Client: The target is the MPN domain-containing protein from Dehalococcoidia bacterium DG_22: MFTIEKHYIDEMIAHAHQEGPIECCGVLGGRDGRVLKLYQATNAEHSRYCYNIESQDLFRINRECEENGWQFLAIYHSHPDSQAYPSPTDVRLAALWPDSLYFIVSLLSPEDPEVRAFRIRDGEVTEETIEIV

The starting nanobody is: QVQLVQSGGGLVQAGGSLRLSCAASVRLPFNSFTGWYRQAPGKQRELVADILRSGAAYYADSGKGRFTISRDNAKNTVYLQMNRLKPEDTAVYYCHASSFPGSGDSAWGQGTQVTVSS

The two are predicted to dock like this:
């Protein structure tokens, strides 16, 4: 179970709407399992798949987290046209971040966005329960 | 746990060059950051340069154009080539590595003194 304040969920959804048909992505940073900041990032591919965060965004986010004593807690991205579940591409690319939590925002029904979280290890997907507070 | 062993440093005259090395005890994760910070007496520790496993690099303004960060992934080693050194570059230089994301595992090297005389 992963506890997260509602406004971070709302920010992910807003970011997904803002990017429209392009996948958005970002990082949840924080301390002791508590999210303290959401970082919107740039999709390096500028495609319908956000699997490569721009290096300069990674450097910026890392610098701020180091300065504050924070850790990267999760990565998020959007699925503009599909369900909130990791695609085969997402599963393959999870090897780049083997211990990350993955939030996926689906806009398959734009008026009813869905947010789910997963851990992906050795190609196996496990859903993480989200507790919104 | 990652251990970082630094080498290089020392005394050099202004305009000279030094190469710093930072060897990691184990292979770092793909999205790890490795780089250098420096701390001059009475000042805060500041980032000098950083590099990803991909080879993408970031340079702080203080050394941009004079410093080059590089890596040898086979040796788990990151290098900082410092050219045209100035007295203002005098500081203790620290190698740092951190994993991204979800890692609490960051490590600092032991530090090495760089002294640039006029």
């Amino acid at each position: 179970m992963f506890t997260i304040e509602k406004h971070y969920i709302d920010e992910m959804i807003a970011h997904a709407h803002q990017e429209g048909p392009i996948e958005c992505c970002g990082v949840l940073g924080g301390r002791d399992g508590r999210v303290l900041k959401l970082y919107q990032a740039t999709n390096a591919e500028h495609s319908r798949y956000c699997y490569n965060i721009e290096s300069q965004d990674l450097f910026r986010i890392n610098r701020e987290c180091e300065e504050n004593g924070w850790q990267f807690l999760a990565i998020y991205h959007s699925h503009p046209d599909s369900q909130a579940y990791p695609s085969p591409t997402d599963v393959r690319l999870a090897a780049l971040w083997p211990d990350s939590l993955y939030f996926i925002v689906s806009l398959l029904s734009p008026e009813d966005p869905e947010v789910r979280a997963f851990r992906i290890r050795d190609g196996e997907v496990t859903e993480e329960t989200i507790e919104i507070v | 746990q990652v251990q970082l062993v630094q080498s290089g440093g020392g005394l050099v005259q202004a305009g000279g060059s030094l190469r710093l090395s930072c060897a990691a005890s184990v292979r770092l994760p793909f999205n790890s950051f490795t780089g250098w910070y420096r701390q001059a007496p009475g000042k805060q520790r500041e980032l000098v340069a950083d590099i990803l496993r991909s080879g993408a690099a970031y340079y702080a303004d203080s050394g941009k154009g004079r410093f080059t960060i590089s890596r040898d992934n086979a040796k788990n080693t990151v290098y900082l080539q410092m050219n045209r050194l100035k007295p203002e570059d005098t500081a203790v230089y620290y190698c740092h590595a951190s994993s991204f994301p979800g890692s609490g595992d960051s490590a600092w090297g032991q530090g090495t003194q760089v002294t640039v005389s006029s």

Consultant: The structures, and each change's effect on binding, are computed rather than measured.

Client: Numbering each chain sequentially, the binder's Ser98 in CDR3 hydrogen-bonds to the target's Glu66. What does changing serine 98 to aspartate do?

Consultant: It is expected to hurt, so the starting design remains our template, the best design so far. The variant cannot be placed reliably on the target, perhaps because aspartate and Glu66 repel each other.

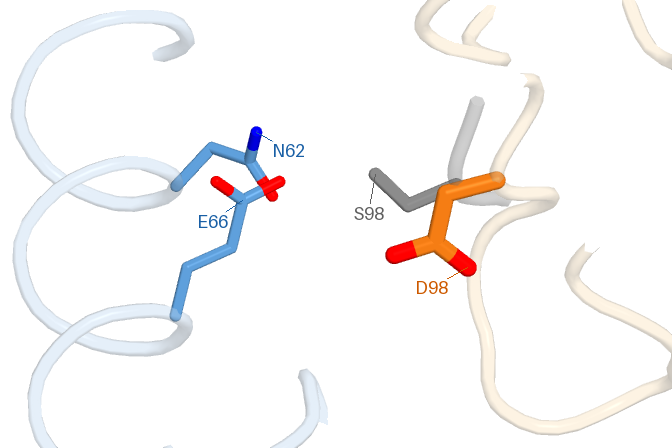
Serine 98 to aspartate near the target's Asn62 and Glu66, with the old side chain gray, the new one orange and target residues blue. Dashes in these pictures mark polar contacts in a single prediction; the discussion ignores those that don't recur across predictions.

Client: What about serine 98 to arginine, proline 101 to serine and glycine 102 to alanine? Pro101 rests against the target's Phe72, Ile75, Trp97 and Ser100, and Gly102 pairs backbones with Phe72.

Consultant: These are expected to help, and all three enter the template. Arg98 lies along the target's Cys65, Glu66 and Phe72 and hydrogen-bonds to Trp70's backbone. Ser101 makes only light contact, while Ala102 keeps the backbone bond and reaches the target's Leu73. A long, positive side chain plausibly suits Glu66, though no change can take the credit alone.

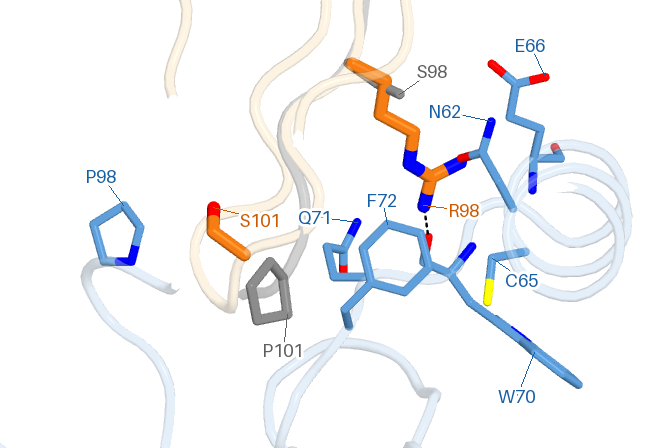
Serine 98 to arginine and proline 101 to serine, with the target's Glu66, Trp70 and Phe72.

Client: In CDR2, Ser54 has no lasting contact with the target. How does serine 54 to asparagine fare?

Consultant: The change is expected to help and is carried forward. Asn54 hydrogen-bonds to the target's Ser55. The backbones of the binder's Ala57 and Ser101 gain bonds to the target's Gln56 and Phe72 respectively, although Arg98 leaves Cys65. The amide's longer reach may settle the loop.

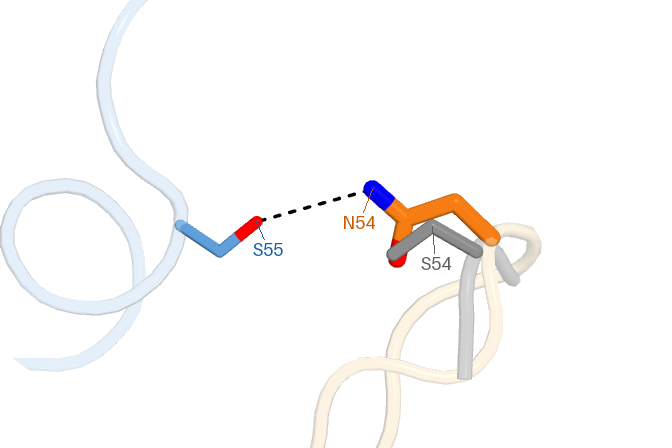
Serine 54 to asparagine beside the target's Ser55.

Client: And phenylalanine 100 to leucine? That CDR3 ring sits among the target's Val27, Leu58, Phe72, Ile75 and Trp97.

Consultant: Here leucine is expected to hurt, and the template stands. It reaches only Phe72 and Trp97, and the binder's Arg98 and Ser101 lose their hold on Phe72. In this setting, it probably fills the hydrophobic pocket less well.

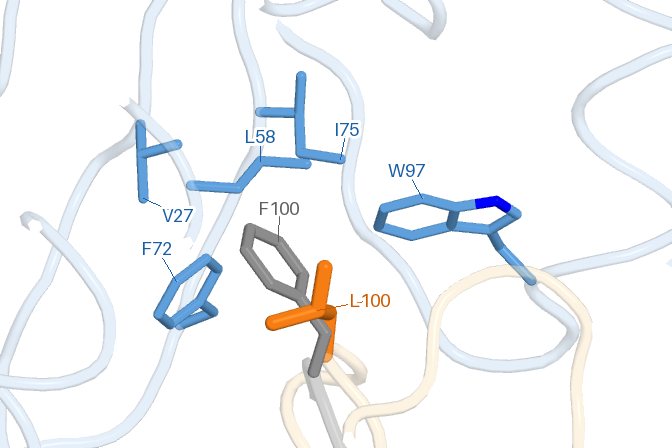
Phenylalanine 100 to leucine among the target's Val27, Leu58, Phe72, Ile75 and Trp97.

Client: Another variant changes aspartate 50 to lysine, leucine 52 to isoleucine and tyrosine 58 to serine. These CDR2 residues all touch the target's Phe59; Leu52 also meets Ser55, and Tyr58 meets Arg63.

Consultant: That combination is expected to hurt badly and is dropped. With no dependable model of the complex, I can only infer that reversing a charge, moving a branch and removing a ring spoils the fit around Phe59.

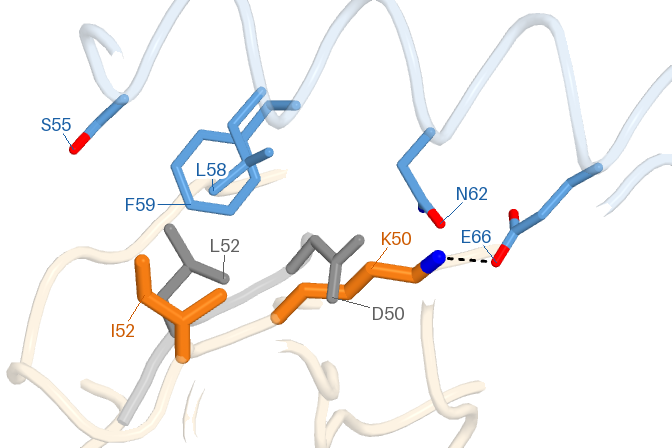
Leucine 52 to isoleucine and aspartate 50 to lysine, near the target's Ser55 and Phe59.

Client: What of aspartate 50 to histidine, arginine 98 to histidine and glycine 104 to glutamate? On the target, Asp50 contacts Phe59 and Gly104 grazes Gln71. Arg98 now forms a salt bridge with Glu66, touches Phe72, and hydrogen-bonds to Asn62 and Trp70's backbone.

Consultant: The template stays, as these are expected to hurt greatly. The new contacts are uncertain. Histidine is shorter than arginine and mostly neutral, so losing Arg98's network is one possible cause.

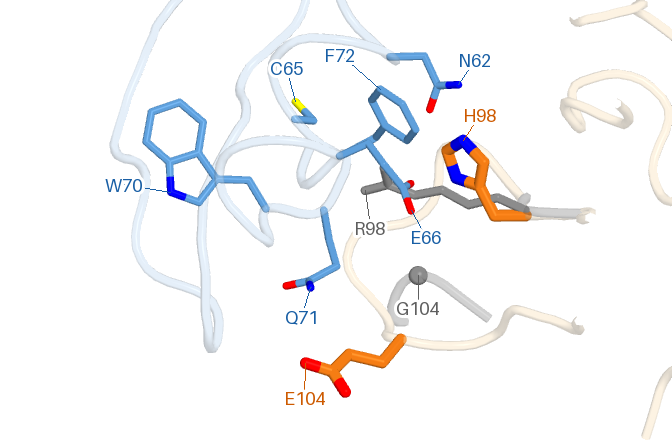
Arginine 98 to histidine and glycine 104 to glutamate, laid onto the template's pose near the target's Asn62, Glu66 and Gln71.

Client: Suppose we change arginine 98 to alanine, phenylalanine 100 to isoleucine and glycine 104 to tyrosine, at the salt bridge, the hydrophobic pocket and the light Gln71 contact.

Consultant: This is expected to hurt, so none is kept. Ala98 only brushes the target's Glu66, Ile100 misses Val27 and Ile75, and Tyr104 finds no stable partner. The binder's Ser101 also loses its backbone bond. The shorter side chains at 98 and 100 likely cover too little surface.

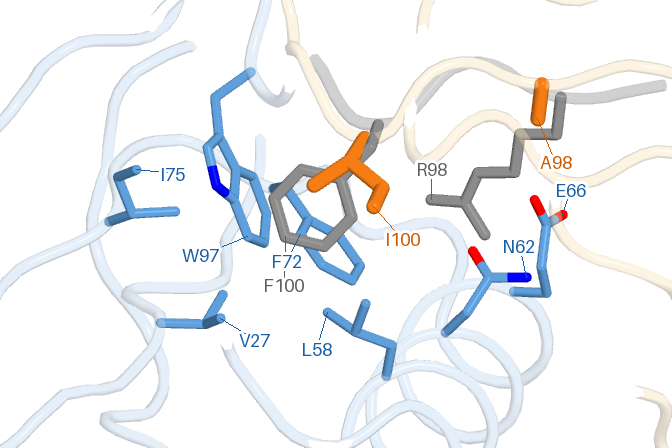
Phenylalanine 100 to isoleucine and arginine 98 to alanine, with the target's Leu58, Glu66, Phe72 and Trp97.

Client: How about alanine 56 to glutamate, arginine 98 to asparagine and alanine 102 to glycine? Ala56 in CDR2 skims the target's Ser55 and Phe59, Arg98 holds its polar network, and Ala102 meets Phe72 and Leu73.

Consultant: Together they are expected to hurt severely and are set aside. Glu56 hydrogen-bonds to the target's Ser55, and Asn98 to Asn62 and Glu66. However, Gly102 now pairs with the target's Asp99, and Ser101 releases Phe72 as well. New hydrogen bonds apparently cannot make up for the lost strand pairing and salt bridge.

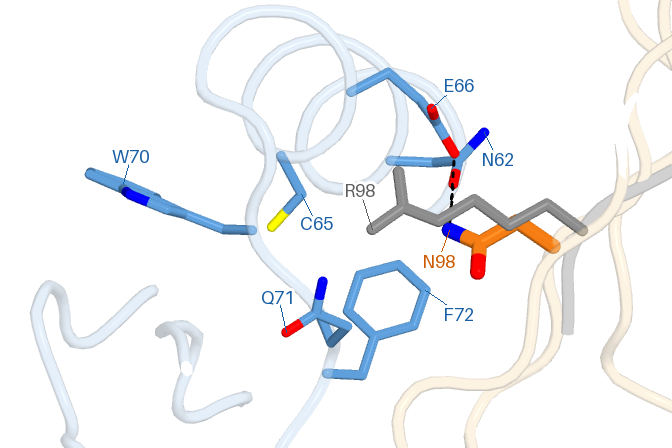
Arginine 98 to asparagine near the target's Asn62, Glu66 and Trp70.

Client: In CDR1, Phe33 contacts the target's Leu58, Phe59, Asn62 and Phe72. What if phenylalanine 33 to tryptophan comes with asparagine 54 to isoleucine, at the Ser55 bond, and glycine 104 to arginine, beside Gln71?

Consultant: That is expected to hurt a great deal, leaving the template as it is. No trustworthy arrangement emerges. Tryptophan may crowd the target's helix, but its effect cannot be separated from the others.

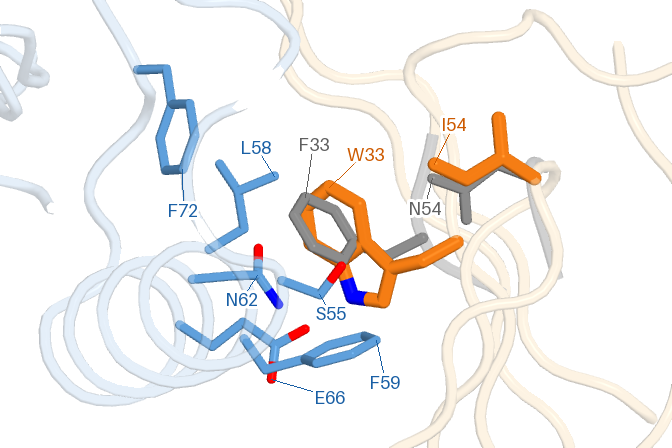
Phenylalanine 33 to tryptophan and asparagine 54 to isoleucine, with the target's Ser55, Phe59 and Asn62.

Client: Take phenylalanine 33 to leucine against that same helix, plus serine 101 to glycine and alanine 102 to arginine, where both backbones bond to the target's Phe72.

Consultant: Predicted binding is about level, and the template is retained. Leu33 touches only the target's Phe59. Gly101 keeps the Phe72 bond and adds one to Asn62, while Arg102 bonds to the backbone of the target's Pro98. The binder's Arg98 loses its Trp70 bond and its packing against Glu66, so gains and losses may cancel.

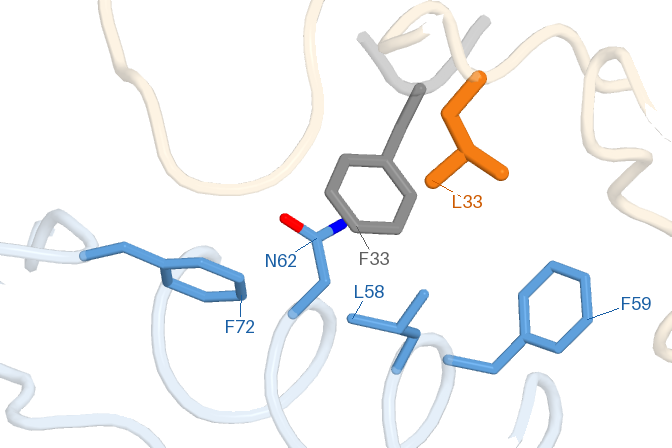
Phenylalanine 33 to leucine by the target's Leu58, Phe59, Asn62 and Phe72.

Client: What happens with asparagine 31 to threonine, leucine 52 to asparagine and phenylalanine 100 to tyrosine? Asn31 in CDR1 leans on the target's Trp97, Leu52 on Ser55 and Phe59, and Phe100 occupies the pocket.

Consultant: They are expected to hurt sharply and are not adopted. The binder's placement is unclear, but putting polar groups into two largely hydrophobic contacts could be costly.

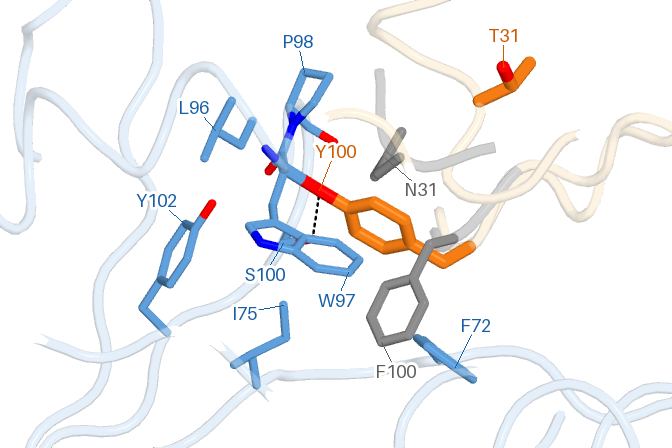
Phenylalanine 100 to tyrosine and asparagine 31 to threonine, near the target's Phe72, Ile75 and Trp97.

Client: And asparagine 31 to serine, alanine 57 to isoleucine and arginine 98 to serine? Their target partners are, respectively, Trp97, Gln56 through Ala57's backbone, and the group around Glu66.

Consultant: This set is expected to hurt heavily, so the template holds. No contacts can be assigned with confidence. Serine probably cannot span arginine's partners, though the other changes may contribute.

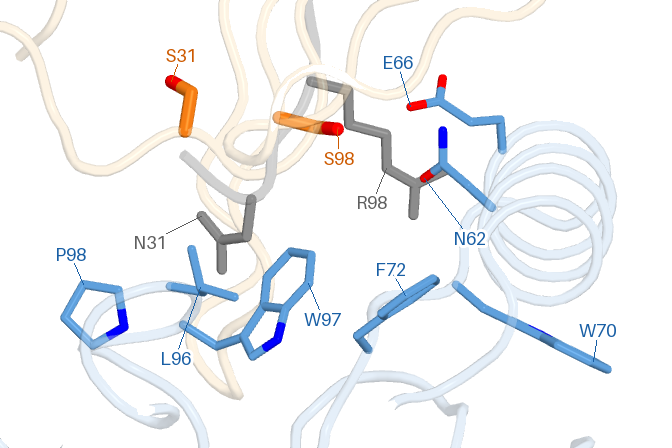
Arginine 98 to serine and asparagine 31 to serine, with the target's Asn62, Glu66 and Trp97.

Client: Consider phenylalanine 33 to isoleucine, alanine 56 to serine and phenylalanine 100 to leucine. Both rings touch the target's Leu58 and Phe72, among others, and Ala56 lies lightly against Ser55 and Phe59.

Consultant: These are expected to help greatly, and the variant becomes the template. Ile33 contacts the target's Phe59 and Asn62, Ser56 hydrogen-bonds to Ser55, and Leu100 meets Asn62 and Phe72. Since Leu100 alone is unfavorable, context evidently matters. Two smaller side chains may seat better together, or the new bond may compensate; the contacts do not explain so large a gain.

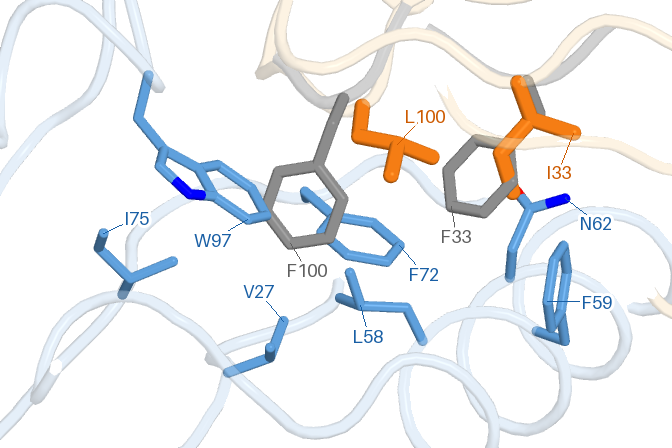
Phenylalanine 100 to leucine and phenylalanine 33 to isoleucine, among the target's Leu58, Phe59, Asn62 and Phe72.

Client: Asn54 now only grazes the target's Ser55. What does asparagine 54 to isoleucine do alone?

Consultant: It is expected to be roughly neutral, and the template keeps asparagine. Isoleucine makes similarly faint contact, suggesting this position matters little once Ser56 bonds to Ser55.

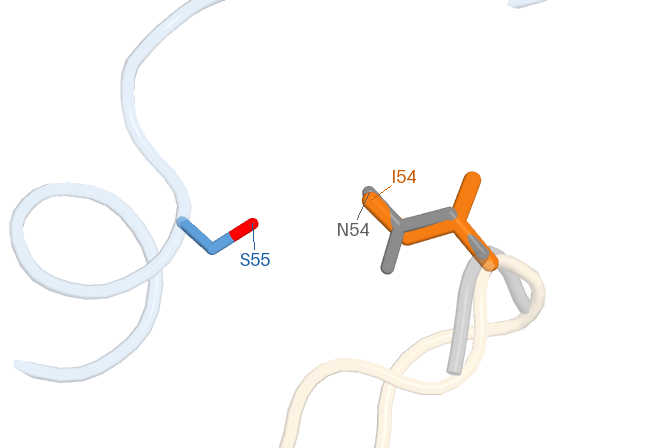
Asparagine 54 to isoleucine beside the target's Ser55.

Client: And leucine 52 to phenylalanine, where the leucine lies against the target's Ser55 and Phe59?

Consultant: Leucine stays, because the change is expected to hurt badly. The complex is too uncertain to show why, but the ring may be too bulky so near the helix.

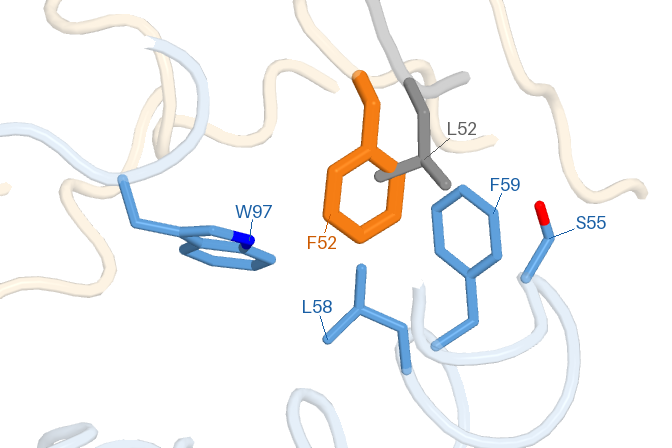
Leucine 52 to phenylalanine near the target's Ser55, Leu58, Phe59 and Trp97.

Client: Which design comes out best?

Consultant: The one carrying Ile33, Asn54, Ser56, Arg98, Leu100, Ser101 and Ala102. Its interface is modelled with confidence, and it is predicted to bind far better than the start: QVQLVQSGGGLVQAGGSLRLSCAASVRLPFNSITGWYRQAPGKQRELVADILRNGSAYYADSGKGRFTISRDNAKNTVYLQMNRLKPEDTAVYYCHARSLSASGDSAWGQGTQVTVSS

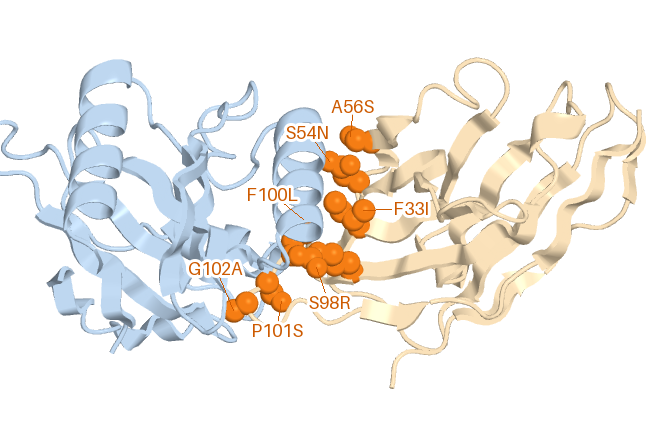
The final complex, with the target pale blue, the binder pale orange and side chains that differ from the start as orange spheres.

Client: So what does this target want from a binder?

Consultant: The predictions favor a close fit around the target's helical Phe59, supplied by the binder's Asp50, aromatic Tyr58 and medium-sized hydrophobic Ile33 and Leu52, with a small polar side chain nearby to bond to Ser55. The binder's Phe30 and Asn31 cover the target's Leu96 to Pro98.

In CDR3, they favor long, positive Arg98 reaching the target's Asn62, Glu66 and Trp70, and backbones at 101 and 102 paired with the strand at Phe72. Position 100 suits a hydrophobic residue, with leucine favored alongside Ile33 and Ser56 but not alone.

They argue against aspartate at 98 and phenylalanine at 52. Less certainly, because these come in combinations, they also disfavor shortening Arg98, enlarging position 33 to tryptophan, or adding polar groups at 52 and 100.